# A nanobody against a Chitinophaga VOC domain protein

A tryptophan on one of the target's helices is the landmark of this site. Around it lie an alanine, a threonine and a lysine from the same helical stretch, a pair of asparagines from another, and a loop leucine. The target is a VOC domain-containing protein from an unclassified Chitinophaga, and the binder is a nanobody (VHH).

Target sequence: MDTTVNLDHVGLSVGNLDKMEAWYKTCFNMREIQHLEIESMQVRTVLLQAPNGFKVELIELKNSTREQRFTDPLNAASVQGYGHMALIVIDLHTVFNELINNGALQVIPPSPAVKKGDTYAYVKDLEGNLIELIQNGRQL

Starting nanobody: QVQLQESGGGLVQPGGSLRLSCAASGSDLNLSAMGWYRQPPGKQREWVATIFSSMNAIYADSVKGRFAISRDNAKNTVYLQMNDLKPEDTAVYYCNALKEVPDSWGQGTQVTVSS

A model of the two together, with the target as the first chain:
């Protein structure tokens, strides 16, 4: 009878699993909680978990390709499907600057959101995947 | 285009150290990130370490704590200090700039750790 669901993880296809794992671990203080390799399918995966329980599954499939549609959130929406993930952060300027110092690409610098009091930014990870960062106004 | 030249490889005993160099030259020397890769005998090329223009660095688990990547922007040179070398570190080492798909690789520098 209970139809409650909770988010478990987001899956992300990557070109270089080892490098992207190291990057996500460094940038978001994640740890590896699962590693799978299936040779017959030429796939490797890692499941990473942040201290707050948020999880990302990184998936490396041999011969996967990169799409160029992730230049910004609107351009990402030009192809139907998932466009970006969004993360709530306590200190947007600090997190944004640390990501840039670790090689993330600026897309939208910290800016006022439509919701009064909130601020947001967008970056791309090392392989061009969009990440939105959100600071809610004066929560906690 | 950026031209990259690796050097500093050699034969070393287990537990020994080597320092690799990667000199960059060319018309586009804005190197936001530089990385080291290696190809062990009979295996695919694998990522080793990356250093960003901020001087922050990330490492493959197999080398963390033993290798240190650094850069000298005045010389346009990136280094890989390799300590506590093991037989499994035997490989041809390559440097490259951060790109989604690198176009080409140089000849690299051979590192051999005798067992």
């Amino acid at each position: 009878m209970d139809t409650t669901v909770n988010l478990d993880h987001v899956g992300l296809s990557v070109g270089n699993l080892d490098k992207m794992e190291a990057w996500y671990k460094t940038c978001f203080n994640m740890r590896e909680i699962q590693h799978l390799e299936i040779e017959s399918m030429q796939v490797r995966t890692v499941l990473l978990q942040a201290p707050n329980g948020f999880k990302v599954e990184l998936i490396e499939l041999k011969n996967s390709t990169r799409e160029q549609r992730f230049t910004d959130p609107l351009n990402a929406a030009s192809v139907q499907g998932y466009g970006h993930m969004a993360l709530i952060v306590i200190d947007l300027h600090t997190v944004f600057n640390e990501l840039i110092n670790n090689g993330a690409l600026q897309v939208i610098p910290p800016s006022p959101a439509v919701k009064k009091g909130d601020t947001y930014a967008y970056v791309k990870d090392l392989e061009g995947n969009l990440i939105e960062l959100i600071q809610n106004g004066r929560q906690l | 285009q950026v031209q990259l030249q690796e050097s500093g490889g050699g034969l070393v005993q287990p537990g020994g150290s080597l320092r690799l160099s990667c000199a960059a030259s060319g018309s586009d020397l804005n190197l936001s990130a530089m990385g080291w890769y290696r190809q062990p005998p009979g295996k695919q090329r694998e990522w080793v370490a990356t250093i960003f223009s901020s001087m922050n660095a990330i490492y493959a688990d197999s080398v963390k704590g033993r290798f240190a990547i650094s850069r000298d922007n005045a010389k346009n040179t990136v280094y890989l200090q390799m300590n506590d070398l093991k037989p499994e570190d035997t490989a041809v080492y390559y440097c490259n700039a951060l790109k989604e798909v690198p176009d080409s690789w140089g000849q690299g520098t051979q590192v051999t750790v005798s067992s």

Every structure here, and every gain, loss or tie, is a computed estimate rather than a measurement. Residues are numbered sequentially along each chain, not by an antibody scheme, and all mutations are in the binder.

In the starting design, the first baseline, most contacts come from the CDR2 loop. Binder Ile58 rests on target Ala22, Trp23 and Thr26, while binder Phe52, Ser54 and Asn56 gather around target Asn101 and Asn102. In the framework, Trp47 covers target Asp18, Lys19 and Ala22. Binder Asp61 forms a salt bridge with target Lys25 but also lies near the like charges of Glu21 and Glu32.

## CDR3 and the CDR2 face

The first mutant has leucine in place of Val101, a CDR3 residue with no steady hold on the target. It is predicted to bind better and becomes the baseline. Leu101 makes no lasting contact either, but binder Leu98 now lies against target Lys19 and Leu126 and forms a backbone hydrogen bond to that lysine. The benefit may be indirect, through how the loop settles.

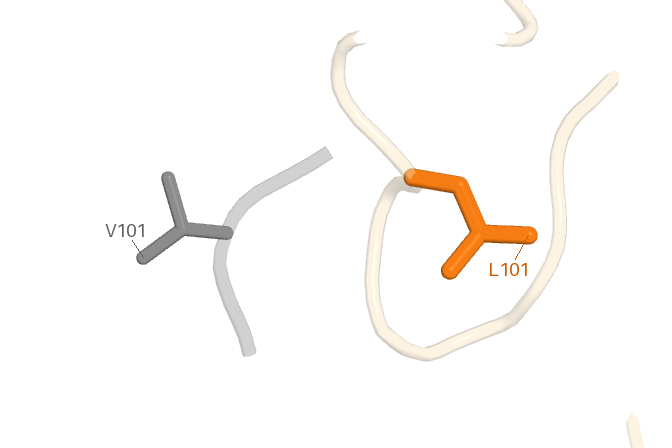
Leucine in place of Val101, overlaid, with the old side chain gray and the new one orange; target residues, blue in close-ups, are too distant to appear. In every panel, a dashed line is a polar contact in that particular model; a bond that most other predictions lack is treated as absent in the text.

The next mutant has leucine in place of Asn56, which hydrogen-bonds to target Asn102, and tryptophan in place of Ile58, which rests on target Trp23 and Thr26. The predicted loss is large, and the binder cannot be placed reliably. Leucine's side chain cannot hydrogen-bond and tryptophan may crowd the helix, so either could be responsible.

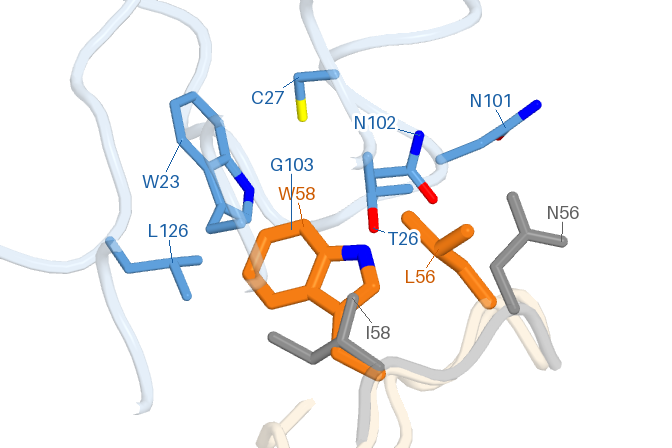
Leucine in place of Asn56 and tryptophan in place of Ile58, laid onto the baseline pose near target Trp23, Thr26 and Asn102.

Threonine goes in place of Asn56, the partner of target Asn102. With it come methionine in place of Tyr59, which grazes target Ala22, and proline in place of Leu98, which contacts target Lys19 and Leu126. Predicted binding is about the same, and the baseline stays.

The pose shifts. Thr56 keeps a hydrogen bond to target Asn102, binder Phe52 reaches target Trp23, and binder Ser53 and Ser54 gain hydrogen bonds to the backbone of target Asn101. Pro98 loses contact, and the salt bridges from binder Asp61 to target Lys25 and from binder Glu100 to target Lys19 disappear. The gains and losses plausibly cancel.

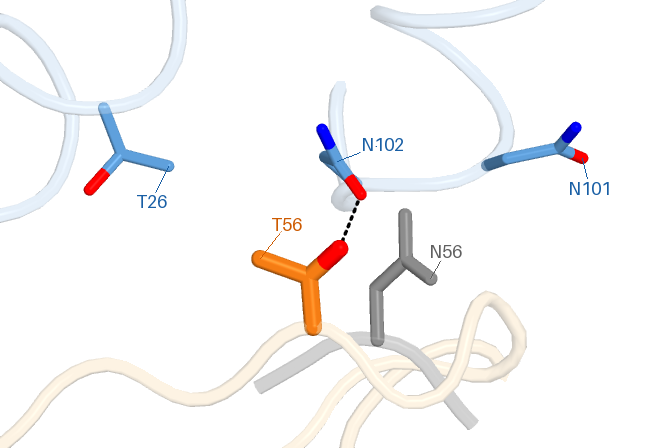
Threonine in place of Asn56, with target Thr26, Asn101 and Asn102.

Glutamate in place of Asp103 lengthens a CDR3 side chain that has no stable target partner. The mutant is about level by the score and is not kept. Glu103 carries the same charge and also finds no partner, which probably explains the tie.

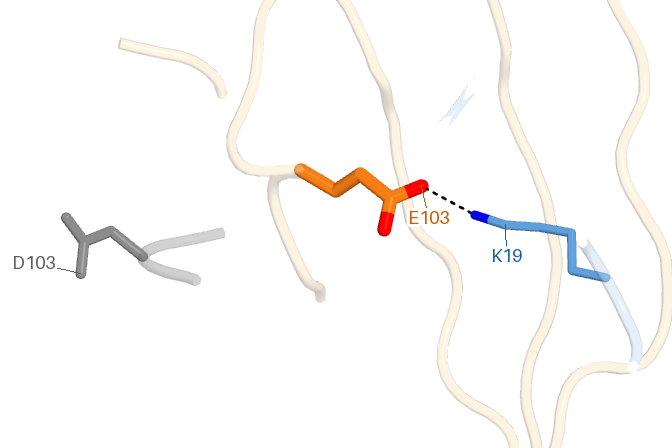
Glutamate in place of Asp103, overlaid near target Lys19.

In CDR2, tyrosine in place of Phe52 comes with arginine in place of Ser54 and leucine in place of Ile58. The phenylalanine covers target Asn102, Gly103 and Leu126, the serine hydrogen-bonds to the backbone of target Asn101, and the isoleucine meets target Trp23 and Thr26. This mutant is expected to be a much weaker binder. No dependable pose emerges. An added hydroxyl, a long charged chain or altered branching could each disturb a close fit.

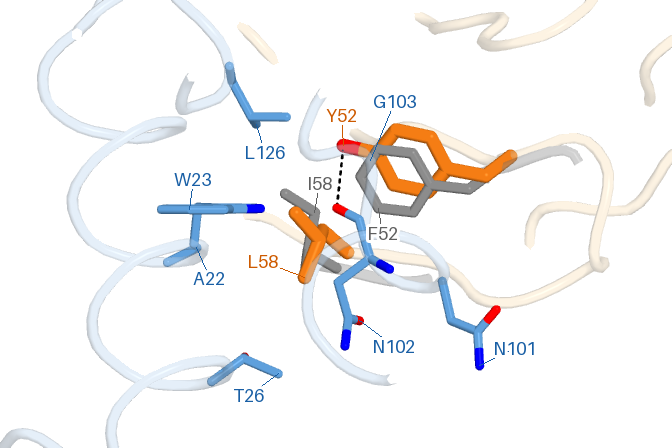
Tyrosine in place of Phe52 and leucine in place of Ile58, with target Trp23, Thr26, Asn102 and Leu126.

## CDR1 and the surroundings of target Lys19

Glycine in place of Asp28 and serine in place of Ala33 alter CDR1 positions that lack steady target contacts. The modelled interface improves, and both mutations enter the baseline. Neither new residue engages the target. Binder Thr50 now leans on target Lys19, binder Leu98 lets go of it, and binder Asp61 is no longer close to target Glu21. A small rearrangement that eases charge repulsion could explain the gain, but neither mutation can be credited alone.

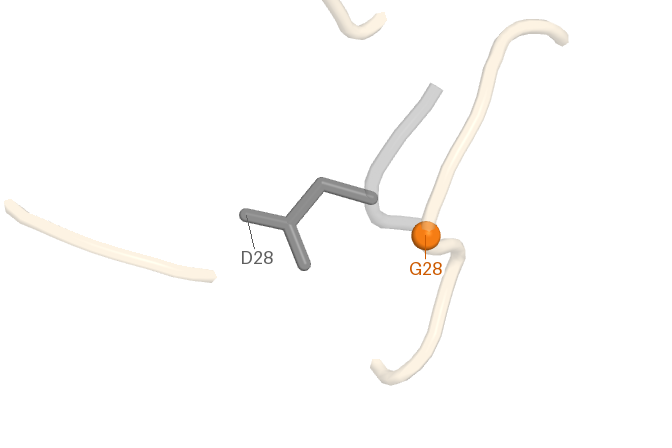
Glycine in place of Asp28, overlaid, with no target residue near enough to draw.

The next mutant combines threonine in place of Ala57, asparagine in place of Glu100 and glutamate in place of Asp103. None of the old residues holds the target in this baseline. It is far inferior by the score. The new residues also find no partners, and binder Thr50 loses target Lys19, which hardly accounts for so large a drop.

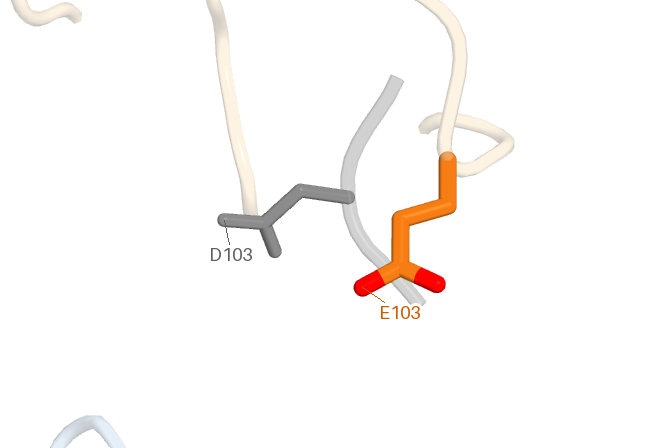
Glutamate in place of Asp103, with no target residue in range.

Tyrosine goes in place of both Thr50, which touches target Lys19, and Asn56, which bonds to target Asn102. Glutamate also goes in place of Leu101, which in this baseline lies against target Arg66. The mutant is predicted to bind far worse, and its position on the target is uncertain. The rings may be too bulky for the CDR2 face, though the new charge in CDR3 could also matter.

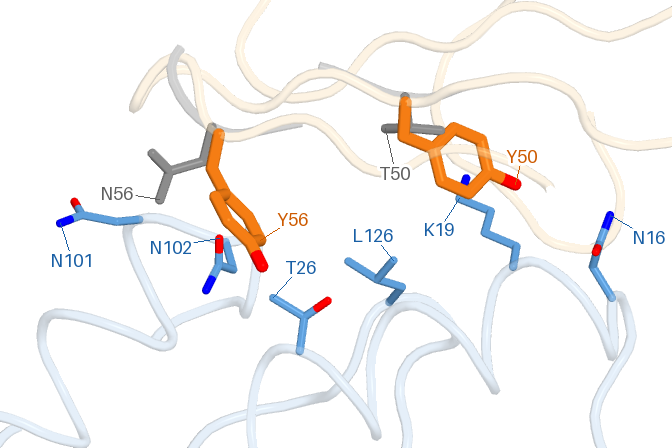
Tyrosines in place of Thr50 and Asn56, laid onto the baseline pose near target Lys19, Thr26 and Asn102.

Glycine in place of Met55 is paired with asparagine in place of Glu100, both at positions without a regular target partner. The result is a predicted loss. Neither replacement makes contact, but binder Asp61 comes near target Glu21 and Glu32, and binder Thr50 leaves target Lys19. Renewed repulsion between the acids may contribute.

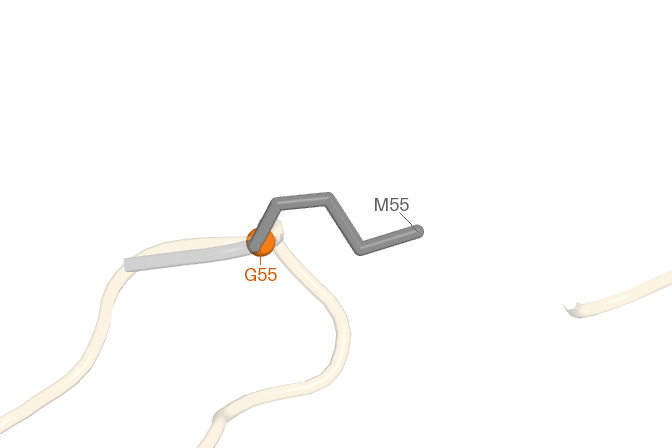
Glycine in place of Met55, with no target residue close enough to show.

## The patch from target Asn102 to Gly128

Leucine in place of Phe52, on its own, removes the ring that spans target Asn102, Gly103 and Leu126. The modelled interface deteriorates sharply. Of those residues, Leu52 reaches only Asn102. Binder Ser54 loses its hydrogen bond to target Asn101 and binder Thr50 loses target Lys19, although binder Lys99 gains a bond to the backbone of target Gly103. The broad, flat ring seems to bridge this patch and steady its neighbours in a way the smaller leucine cannot.

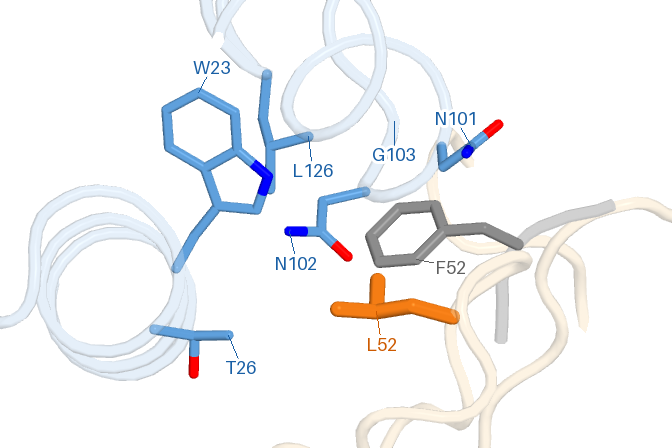
Leucine in place of Phe52, with target Trp23, Asn102, Gly103 and Leu126.

Asparagine goes in place of both Ser32 and Glu100, and valine in place of Pro102. None of the outgoing residues has a persistent target contact. This mutant is expected to be a stronger binder, and all its mutations join the baseline.

Asn32 only brushes target Leu105, and Asn100 and Val102 have no steady partners. Binder Leu101, however, now nestles against target Glu127 and Gly128, which suggests a better-seated CDR3. Asn100 also appears in two losing mutants, so its own contribution is unclear.

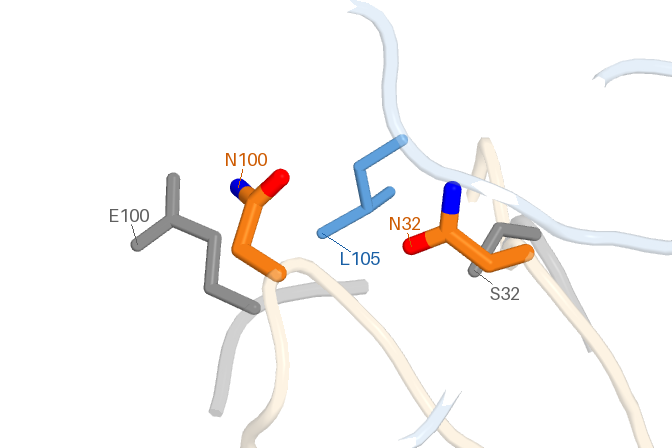
Asparagines in place of Ser32 and Glu100, with target Leu105.

Isoleucine in place of Asn32, at the edge of target Leu105, comes with tryptophan in place of Leu101. That binder leucine fits against target Leu105, Glu127 and Gly128 and makes a backbone hydrogen bond to target Arg66. A large predicted loss follows. Ile32 skims target Gly103. Trp101 keeps target Leu105 and Gly128 and adds Lys124, but loses Glu127 and the Arg66 bond. Binder Asp61 again approaches target Glu21 and Glu32. The indole may be too large to seat the loop properly, though its effect is not isolated.

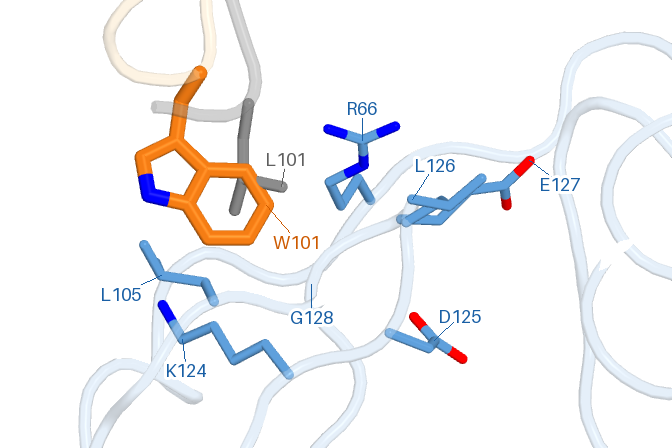
Tryptophan in place of Leu101, with target Arg66, Leu105, Lys124, Glu127 and Gly128.

Another mutant has tyrosine in place of Asn32, leucine in place of Phe52 and tryptophan in place of Leu101. The old residues respectively graze target Leu105, cover the patch around target Gly103, and sit against the loop at target Glu127. It is predicted to bind much worse. There is no trustworthy pose to inspect, but Leu52 is costly alone and is a likely contributor here.

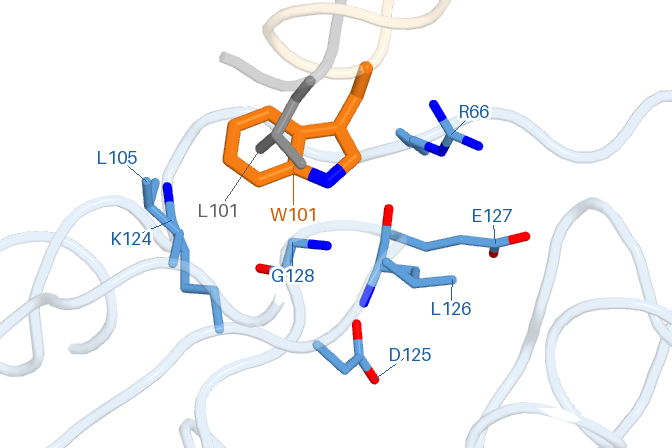
Tryptophan in place of Leu101, beside target Arg66, Leu105 and Lys124 through Gly128.

Isoleucine in place of Phe52 and threonine in place of Leu101 alter the same packing sites, and aspartate goes in place of Ser54, which bonds to the backbone of target Asn101. By the score, the mutant is greatly inferior. Ile52 touches only target Asn102, and Asp54 has no steady contact. Thr101 retains target Arg66 and Glu127 but gives up Leu105 and Gly128. Binder Asn56 switches its bond from target Asn102 to the backbone of Asn101, and binder Ile58 leaves target Thr26. Smaller side chains probably underfill both sites, and aspartate cannot donate a hydrogen bond as serine can.

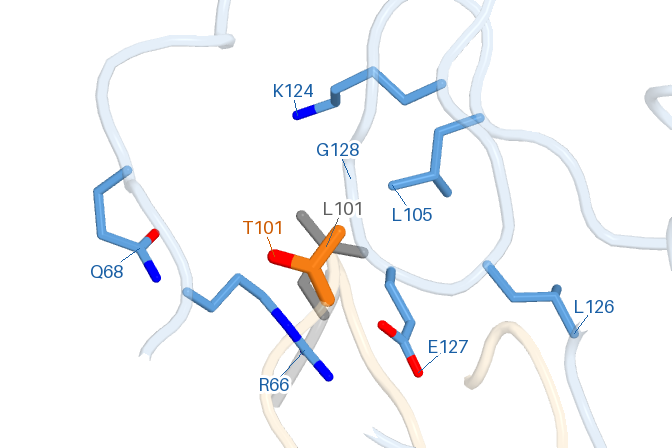
Threonine in place of Leu101, with target Arg66, Leu105, Glu127 and Gly128.

## The CDR1 rim and the centre of CDR2

Phenylalanine in place of Leu31 enlarges a CDR1 residue with no settled target contact. Predicted binding is essentially unchanged, and the baseline keeps leucine. The ring does not engage the target either, so it presumably has little to add.

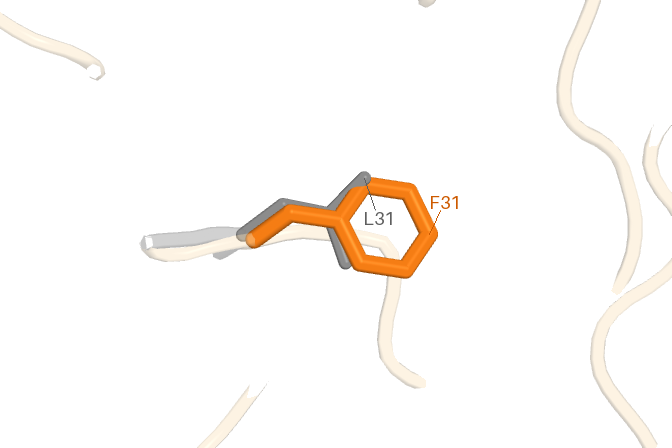
Phenylalanine in place of Leu31, with no target residue nearby to draw.

Arginine goes in place of both Thr50 and Asn56, the partners of target Lys19 and Asn102. Leucine also goes in place of Phe52, which lies over target Asn102, Gly103 and Leu126. The mutant is expected to be a far weaker binder, and no reliable arrangement with the target is found. Beyond the loss of the ring, the arginines may crowd the interface, and Arg50 would put positive charge near target Lys19.

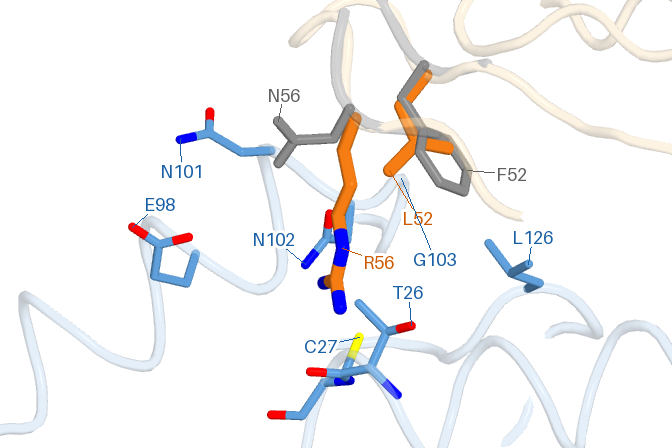
Leucine in place of Phe52 and arginine in place of Asn56, laid onto the baseline pose near target Glu98, Asn102, Gly103 and Leu126.

Phenylalanine in place of Asn32, tyrosine in place of Thr50 and glutamine in place of Asn56 change residues that respectively brush target Leu105, lean on Lys19 and bond to Asn102. The predicted loss is large. Phe32 has no lasting contact, Tyr50 still meets target Lys19, and Gln56 rests on target Thr26 without the Asn102 bond. Binder Phe52 gains target Trp23, while binder Ser53 and Ser54 gain hydrogen bonds to the target's Asn101 backbone and Asn102. The lost bond at position 56 may matter, but the contacts do not fully explain the drop.

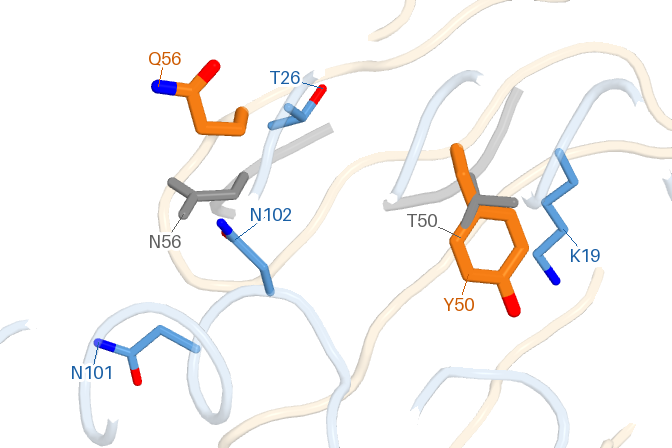
Glutamine in place of Asn56 and tyrosine in place of Thr50, with target Lys19, Thr26, Asn101 and Asn102.

## The whole interface

The best design carries Gly28, Asn32 and Ser33 in CDR1 and Asn100, Leu101 and Val102 in CDR3, with CDR2 unchanged. It is predicted to bind far better than the start, and its interface is modelled with confidence.

Final nanobody: QVQLQESGGGLVQPGGSLRLSCAASGSGLNLNSMGWYRQPPGKQREWVATIFSSMNAIYADSVKGRFAISRDNAKNTVYLQMNDLKPEDTAVYYCNALKNLVDSWGQGTQVTVSS

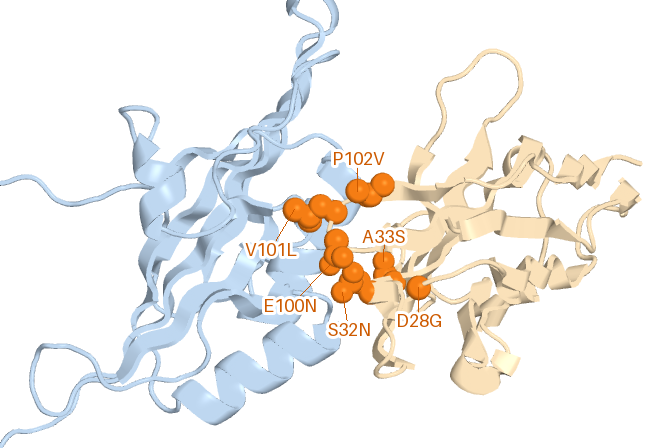
The final complex, with the target pale blue, the binder pale orange and the side chains that differ from the start as orange spheres.

The predictions favor a binder that combines close hydrophobic packing with short polar side chains. The clearest case is phenylalanine at position 52, spanning target Asn102, Gly103 and Leu126. Beside it, Ser54 and Asn56 hydrogen-bond to target Asn101 and Asn102, and threonine at 56 appears tolerable in one combination. Binder Ile58 and Trp47 cover the helix bearing target Trp23. Target Lys19 is held by packing from binder Thr50 and a hydrogen bond from binder Tyr37, though the framework positions are never varied.

In CDR3, the predictions favor a medium-sized hydrophobic residue, leucine, at position 101, seated against target Leu105, Glu127 and Gly128 with a backbone bond to Arg66. Residues with little or no contact are worth varying, since every gain comes from such positions, although some losses do too.

The predictions argue against an aliphatic replacement for binder Phe52. Less firmly, because the mutations come in groups, they also argue against bulky or charged residues at binder positions 50, 54 and 56, reshaping Ile58 or Leu101, and poses that bring binder Asp61 near target Glu21 and Glu32.